# Tuning a minibinder against a cyclic di-GMP-binding protein

The target is a cyclic diguanosine monophosphate-binding protein from Pseudomonadota, possibly a single domain of it. The site is a patch of beta strands and their adjoining loops, which a 66-residue helical minibinder meets with its first and third helices.

Target sequence: MPTERRHFVRVAFDAPAFLATPSALIEVEVVDLSFKGALVRIASPSALRVGMHTQLSITLAVMEVGIIMTTEVAHIDGNQVGLLCRSIDLDSMTHLRRLIELQLNDPALLDREFKALVSV

Starting binder: NEEDEERIEFLASMLKALKKIVKEAKKSGKKKEEIKKLLVEFGKKVPKKYRPDGMKAIKFLLKRLQ

A model of the two together, with the target as the first chain:
Amino acid sequence: MPTERRHFVRVAFDAPAFLATPSALIEVEVVDLSFKGALVRIASPSALRVGMHTQLSITLAVMEVGIIMTTEVAHIDGNQVGLLCRSIDLDSMTHLRRLIELQLNDPALLDREFKALVSV
Amino acid sequence: NEEDEERIEFLASMLKALKKIVKEAKKSGKKKEEIKKLLVEFGKKVPKKYRPDGMKAIKFLLKRLQ
Repeated sequence: MPTERRHFVRVAFDAPAFLATPSALIEVEVVDLSFKGALVRIASPSALRVGMHTQLSITLAVMEVGIIMTTEVAHIDGNQVGLLCRSIDLDSMTHLRRLIELQLNDPALLDREFKALVSV
Repeated sequence: NEEDEERIEFLASMLKALKKIVKEAKKSGKKKEEIKKLLVEFGKKVPKKYRPDGMKAIKFLLKRLQ
């Protein structure tokens, strides 16, 4: 078993998205997603810096609904960029929960992850 | 800092508006070519400094249409 320090469930999917930065919209590919944040792949991350405030916007193809997450760049490793979730609105949280439930089929685990994110 | 937040907010709201155009047009049964015209028309109204980003978003959304 991997020695993972993370306590949040991750949804692994390969989805296109946009990252809004102070300088531009950047097209990114979401590698994984959780209530704690996201790992994205960016062809040219040269405009990004650790600590930069950004907003991640994902369109779910199946439902044509989005997940919008206010984020902070936590790490940059080549073309992979880790984004820390700073906030997520209620609608986006609902869509992310639904996505996680489809992948895990375990609502009780989802409730614990949700409470940890919003400090309930 | 304040300028950065304003730019992020504008780009985010522009993307949201473009997605809304696509959503509403698909609900009304419009074809891809009609949706493209609506998106391009919106893009012409985008302030000059954000037009490259608007075009990026429009191309992204058009690639995801069926």

All structures and effects on binding here come from computational prediction, not from laboratory measurement. Every substitution is in the binder, and each variant is built on and compared with the incumbent, the best design so far.

## Arginine 7 to alanine

This substitution is predicted to improve binding. Arg7, in helix 1, rests against target Pro22, and alanine keeps that contact. The contacts do not explain the gain, though a long, charged side chain may be needless against a nonpolar proline ring. Ala7 is carried forward.

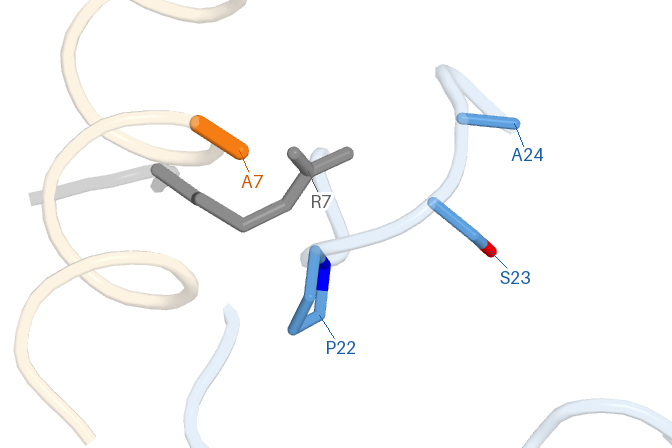
Arginine 7 to alanine near target Pro22, Ser23 and Ala24, with the old side chain gray, the new one orange and target residues blue. Here and below, any dashes link polar atoms that lie close in one sampled model; only those that persist from model to model count as bonds in the text.

## Lysine 23 to phenylalanine, aspartate 53 to leucine, phenylalanine 60 to tyrosine

Together these are computed to be strongly unfavorable, and no reliable pose emerges. In the incumbent, Lys23 only grazes target Glu64, but the other two are central to helix 3. Asp53 lies against target Ala24 and Leu25 and hydrogen-bonds to the Leu25 backbone, while Phe60 covers target Pro16, Phe18 and Glu27. Leucine's side chain cannot hydrogen-bond, making it a suspect, but the substitutions cannot be separated here.

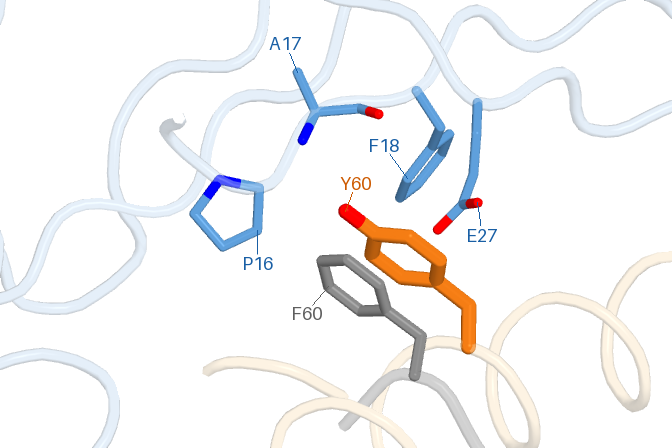
Phenylalanine 60 to tyrosine, with target Pro16, Phe18 and Glu27.

## Glutamate 5 to proline, aspartate 53 to serine, leucine 61 to glutamine

The modelled interface deteriorates sharply. Proline, which tends to disrupt helices, loses Glu5's hydrogen bond to target His53. Ser53 still bonds to the target's Leu25 backbone but leaves Ala24, and position 61 has no steady contact either way. The pose shifts: binder Ile8 trades target Thr54 for Ala20, Asp4 leaves target Pro22, and Lys19 loses its bond to target Ser57.

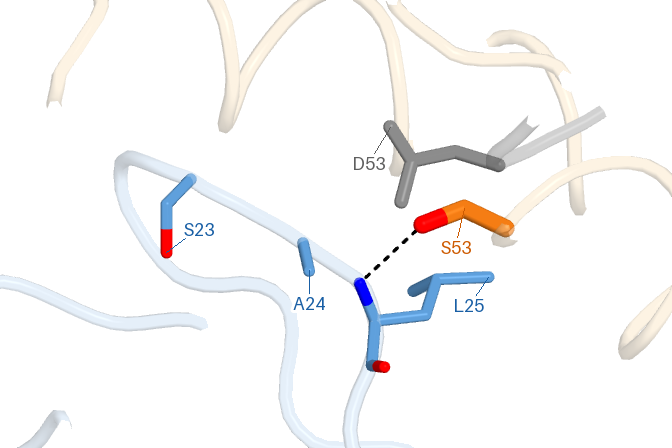
Aspartate 53 to serine, with target Ser23, Ala24 and Leu25.

## Phenylalanine 60 to leucine

Leucine here is predicted to impair binding. It still touches target Phe18 and Glu27 but no longer reaches Pro16, which suggests it covers too little of this strand surface. Elsewhere, binder Asp53 stops packing against target Leu25, and a new salt bridge from binder Arg64 to target Asp14 does not compensate.

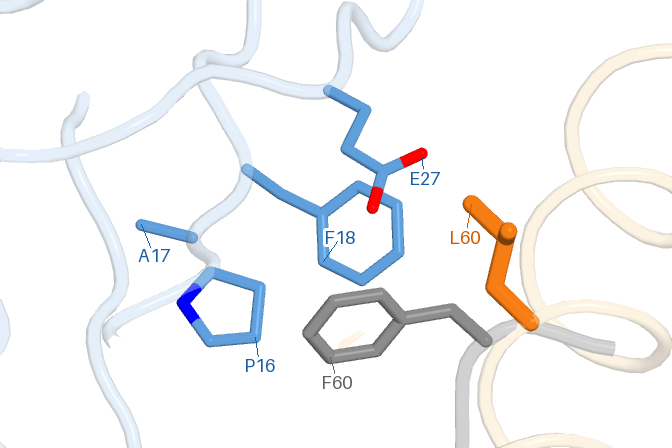
Phenylalanine 60 to leucine, with target Pro16, Phe18 and Glu27.

## Leucine 11 to arginine

The modelled interface improves with this helix 1 substitution. Leu11 packs against target Ala24 and Leu25. Arginine keeps that packing, extends it to Ser23, and hydrogen-bonds to the backbone of Thr21, Pro22 and Ser23. Loops often expose carbonyl oxygens, and arginine's broad guanidinium group probably suits this one by donating to several at once. Arg11 joins the incumbent.

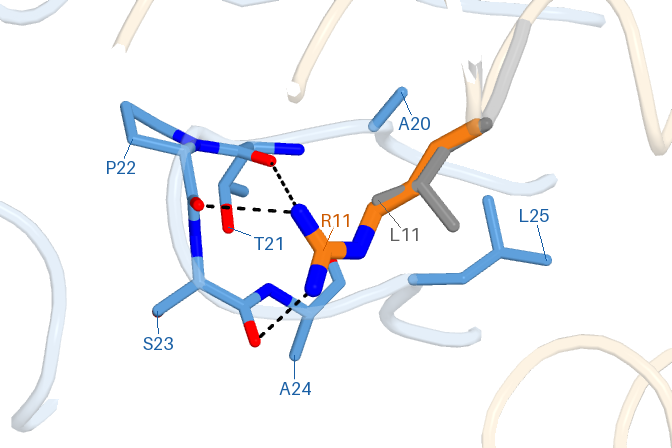
Leucine 11 to arginine, with the target stretch from Ala20 to Leu25.

## Phenylalanine 60 to methionine

Predicted binding is about unchanged, so Phe60 stays. Methionine gives up target Glu27 but holds Pro16 and Phe18, and binder Ala57 now also touches Phe18. Set beside leucine, this suggests that reaching Pro16 matters more than having an aromatic ring.

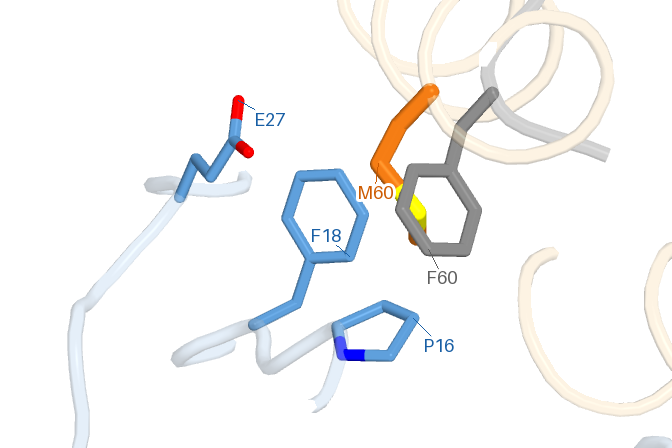
Phenylalanine 60 to methionine, with target Pro16, Phe18 and Glu27.

## Isoleucine 8 to valine

The shorter side chain is computed to be neutral. Valine touches the same target residues as isoleucine, namely Ala20, Thr21, Pro22, His53 and Thr54, while binder Glu5 gains packing against His53. A smaller branched side chain apparently suffices, but Ile8 is retained.

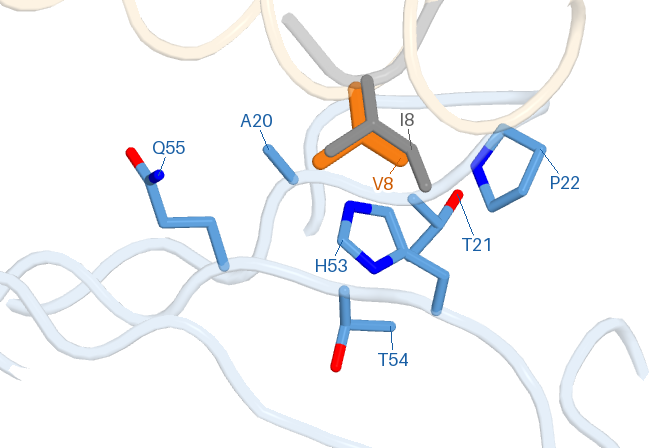
Isoleucine 8 to valine, with target Ala20, Thr21, Pro22, His53 and Thr54.

## Glutamate 5 to aspartate, arginine 11 to valine, phenylalanine 60 to leucine

This variant is predicted to diminish binding greatly and has no dependable pose. Valine cannot supply Arg11's hydrogen bonds to the target loop, Leu60 was already unfavorable alone, and aspartate shortens the side chain that bonded to target His53. Weakening both helices at once is a plausible cause.

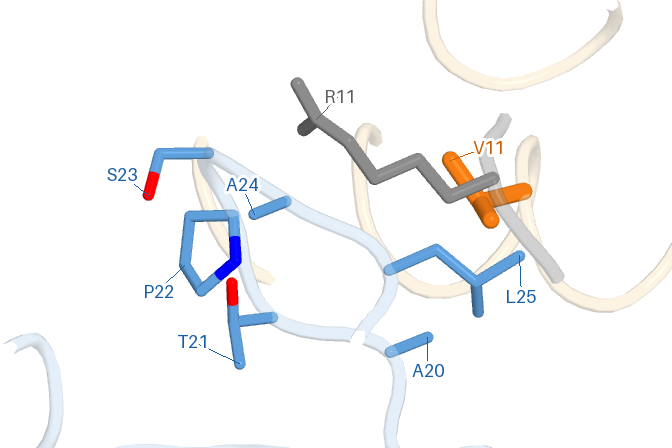
Arginine 11 to valine, with the target stretch from Ala20 to Leu25.

## Aspartate 53 to glutamate

Although chemically conservative, this is computed to be strongly unfavorable. Glutamate keeps the packing on target Ala24 and Leu25 and the bond to the Leu25 backbone, so the contacts do not account for the loss. Its extra methylene may make the same bond harder to form without strain.

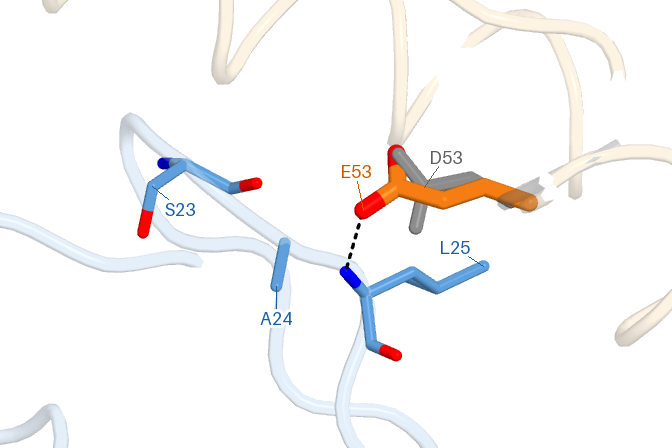
Aspartate 53 to glutamate, with target Ser23, Ala24 and Leu25.

## Leucine 61 to phenylalanine

The modelled interface neither improves nor deteriorates. Leu61, in helix 3, just brushes target Met63, and phenylalanine finds no steady partner. The position seems peripheral, and leucine stays.

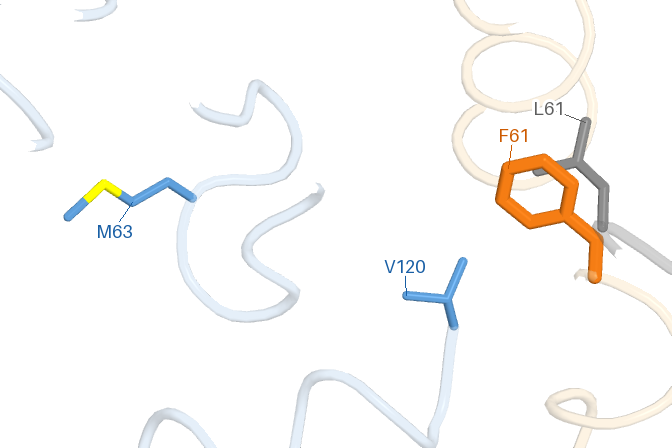
Leucine 61 to phenylalanine, with target Met63 and Val120.

## Aspartate 53 to serine

On its own, serine is predicted to impair binding severely. It retains the backbone bond and packing at target Leu25 but loses Ala24, and it lacks aspartate's charge. The hydrogen bond alone is evidently insufficient, and this substitution could account for much of the earlier loss alongside Pro5 and Gln61.

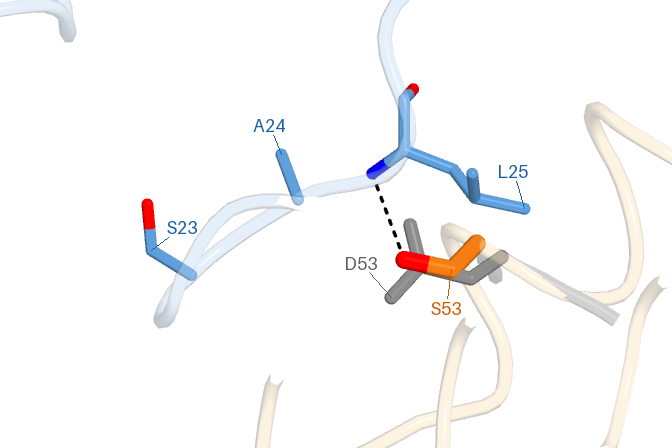
Aspartate 53 to serine, with target Ser23, Ala24 and Leu25.

## Aspartate 4 to arginine, arginine 11 to lysine, leucine 61 to tyrosine

The combination is predicted to diminish binding. Arg4 touches target Pro22 as aspartate did, and Tyr61 settles against target Met63. Lys11 still bonds to the backbone of target Thr21 and Pro22 and picks up Ala20, but loses Ser23. Binder Lys19 also loses its bonds to target Ser57 and Thr59. Lysine may span the loop less well than arginine, though this variant does not isolate it.

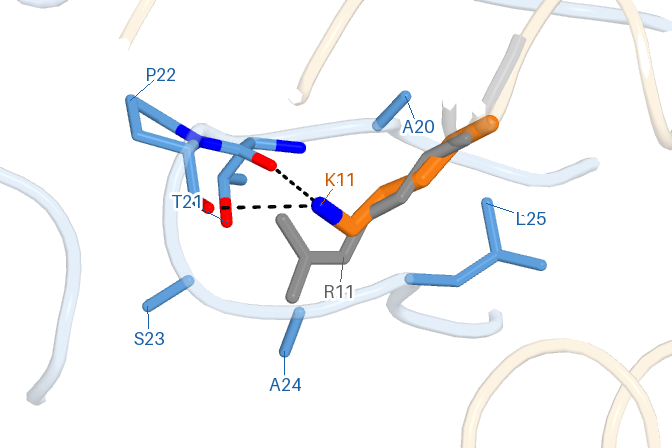
Arginine 11 to lysine, with the target stretch from Ala20 to Leu25.

## Arginine 64 to glutamate

Reversing this charge leaves predicted binding much the same. Arg64, at the end of helix 3, packs against target Pro16 and bonds to the Leu117 backbone, whereas glutamate makes no lasting contact. These edge interactions appear dispensable, although Arg64 remains in the incumbent.

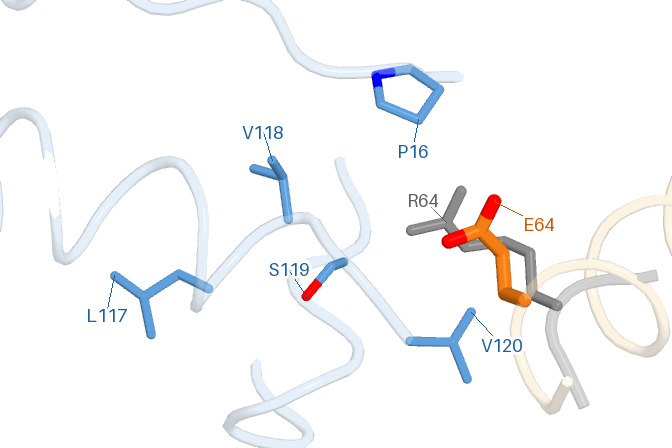
Arginine 64 to glutamate, with target Pro16 and Leu117 to Val120.

## Glutamate 9 to asparagine, alanine 12 to threonine, lysine 16 to valine

These helix 1 substitutions are together predicted to boost binding. Ala12 only skimmed target Ala20 and Gln55, while threonine hydrogen-bonds to Gln55 and packs against Ile68, a good match for a side chain with both a hydroxyl and a methyl. Asn9 and Val16 lightly touch target Gln55 and Ile68 respectively, where their predecessors had no steady contact.

Binder Ile8 also gains target Gln55, and Lys26 bonds to the target's Val120 backbone, while Lys19 loses its bond to target Ser57. Thr12 makes the clearest new contacts, but the credit belongs to the set, and all three are carried forward.

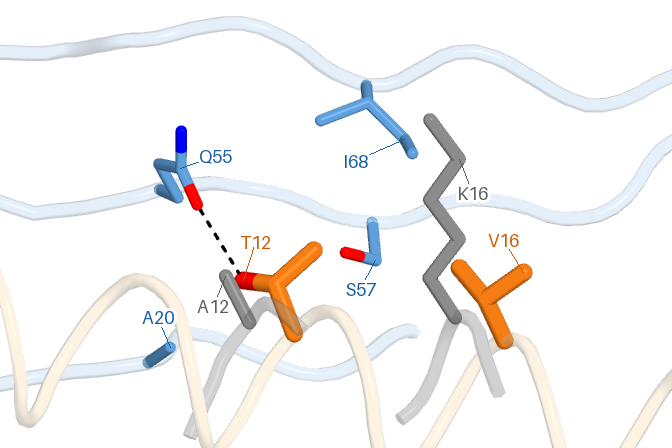
Alanine 12 to threonine and lysine 16 to valine, with target Ala20, Gln55, Ser57 and Ile68.

## Aspartate 53 to methionine

The modelled interface deteriorates drastically, leaving no trustworthy pose. Methionine is longer and uncharged, and it is a poor substitute for the carboxylate that bonds to the target's Leu25 backbone. Hydrophobic packing alone seems unable to do aspartate's job.

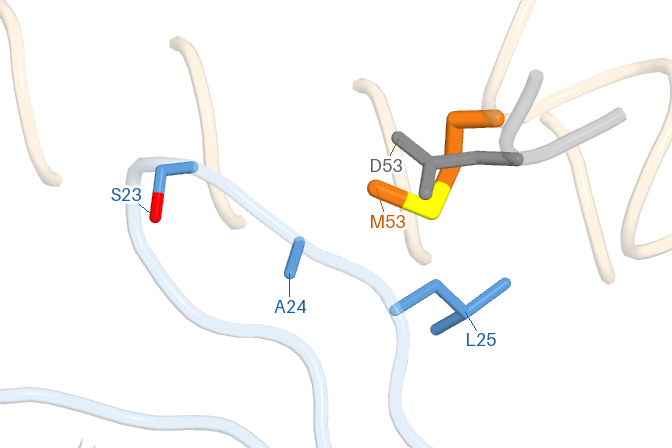
Aspartate 53 to methionine, with target Ser23, Ala24 and Leu25.

## Glutamate 2 to phenylalanine, isoleucine 8 to threonine, lysine 37 to alanine

This set is computed to be roughly neutral and is not kept. Positions 2 and 37 stay clear of the target. Thr8 gives up packing on target Pro22 and His53 but bonds to the Thr21 backbone, perhaps an even trade. Binder Asn9 gains a bond to target Gln55, while Lys26 loses its bond to target Val120.

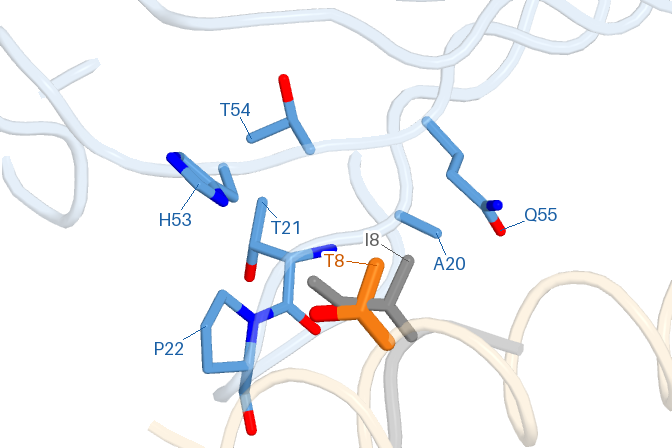
Isoleucine 8 to threonine, with target Ala20 to Pro22 and His53 to Gln55.

## Valine 22 to isoleucine

No real change in binding is predicted, and Val22 stays. Its faint contact with target Val120 disappears with isoleucine, while binder Leu15 gains packing against target Leu25. This part of helix 1 seems to contribute little directly.

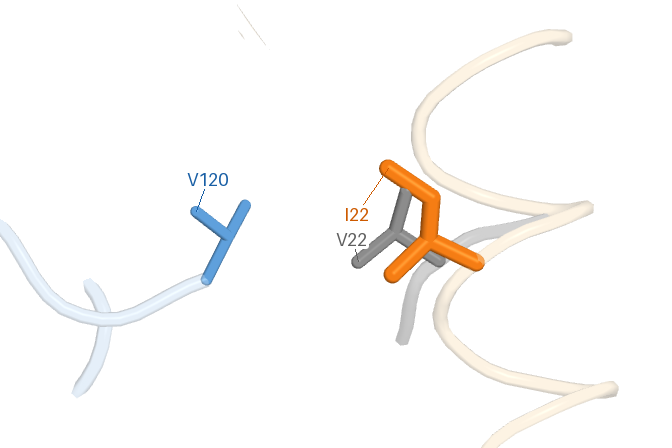
Valine 22 to isoleucine, with target Val120.

## Aspartate 53 to glutamate in the current incumbent

Glutamate is again predicted to impair binding heavily, despite keeping aspartate's contacts with target Ala24 and Leu25. This time binder Lys26 loses its bond to target Val120, and Lys56 comes off target Phe18. The repeated result supports the inference that side-chain length matters here as well as chemistry.

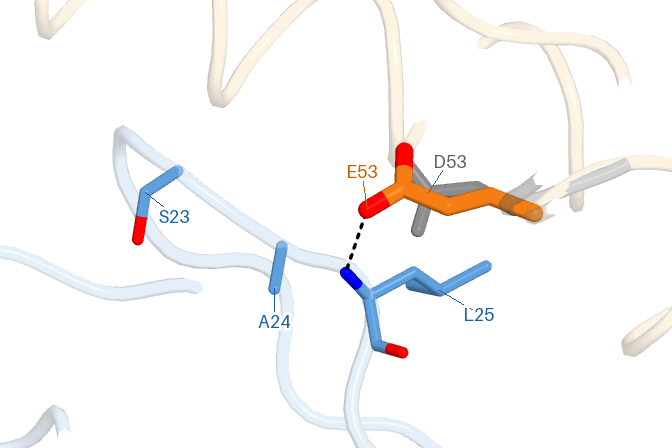
Aspartate 53 to glutamate, with target Ser23, Ala24 and Leu25.

## Isoleucine 8 to threonine, glycine 43 to alanine, leucine 65 to isoleucine

The modelled interface holds about level, so the incumbent stands. Thr8 again exchanges packing on target Pro22 and His53 for a bond to the Thr21 backbone, and binder Asn9 again bonds to target Gln55. Position 43, in helix 2, remains off the interface, and position 65, in the tail, grazes target Val120 with either side chain.

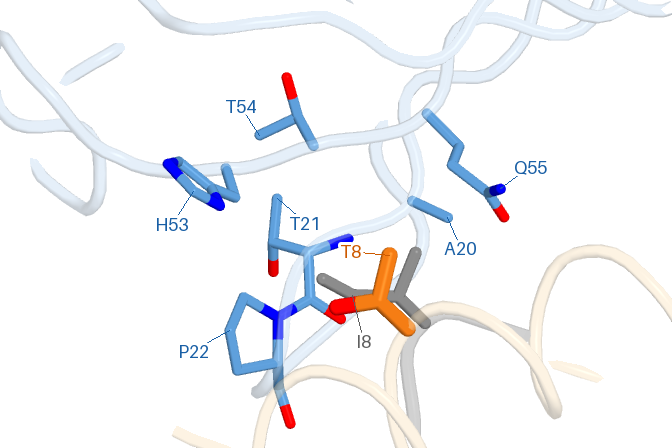
Isoleucine 8 to threonine, with target Ala20 to Pro22 and His53 to Gln55.

## The resulting design

The best design carries arginine 7 to alanine, glutamate 9 to asparagine, leucine 11 to arginine, alanine 12 to threonine and lysine 16 to valine, all in helix 1. It is predicted to bind far better than the starting design, with a confidently modelled interface.

Final binder: NEEDEEAINFRTSMLVALKKIVKEAKKSGKKKEEIKKLLVEFGKKVPKKYRPDGMKAIKFLLKRLQ

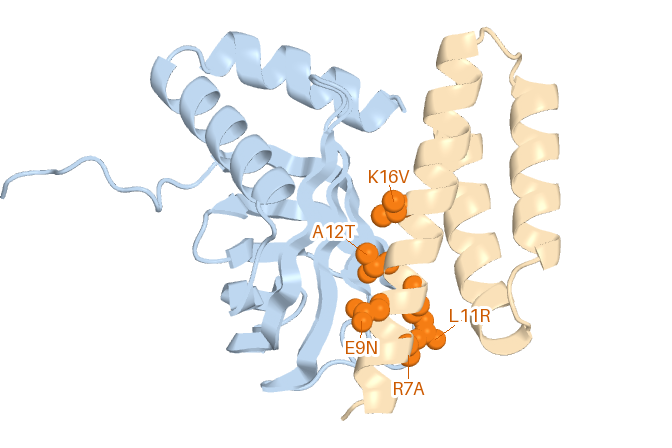
The final complex, with the target pale blue, the binder pale orange and side chains that differ from the start as orange spheres.

## What this target wants from a binder

The predictions favor a binder that holds the target's Thr21 to Leu25 stretch with both helices. From helix 1, Arg11 bonds to the loop backbone, and a small Ala7 sits against target Pro22. From helix 3, Asp53 bonds to the target's Leu25 backbone and is the least tolerant position tested: glutamate, serine and methionine each bring a large predicted loss.

On the strands, the predictions favor a hydrophobic residue at binder position 60 that reaches both target Pro16 and Phe18, meaning phenylalanine or methionine rather than leucine. Position 8 accepts isoleucine, valine or, in the combinations tried, threonine. Thr12, together with Asn9 and Val16, suits the mixed polar and nonpolar surface at target Gln55 and Ile68.

The substitutions tried alone at binder positions 22, 61 and 64 make little computed difference. The predictions argue mainly against replacing Asp53 or shortening the reach of position 60 and, less directly, against giving up Arg11.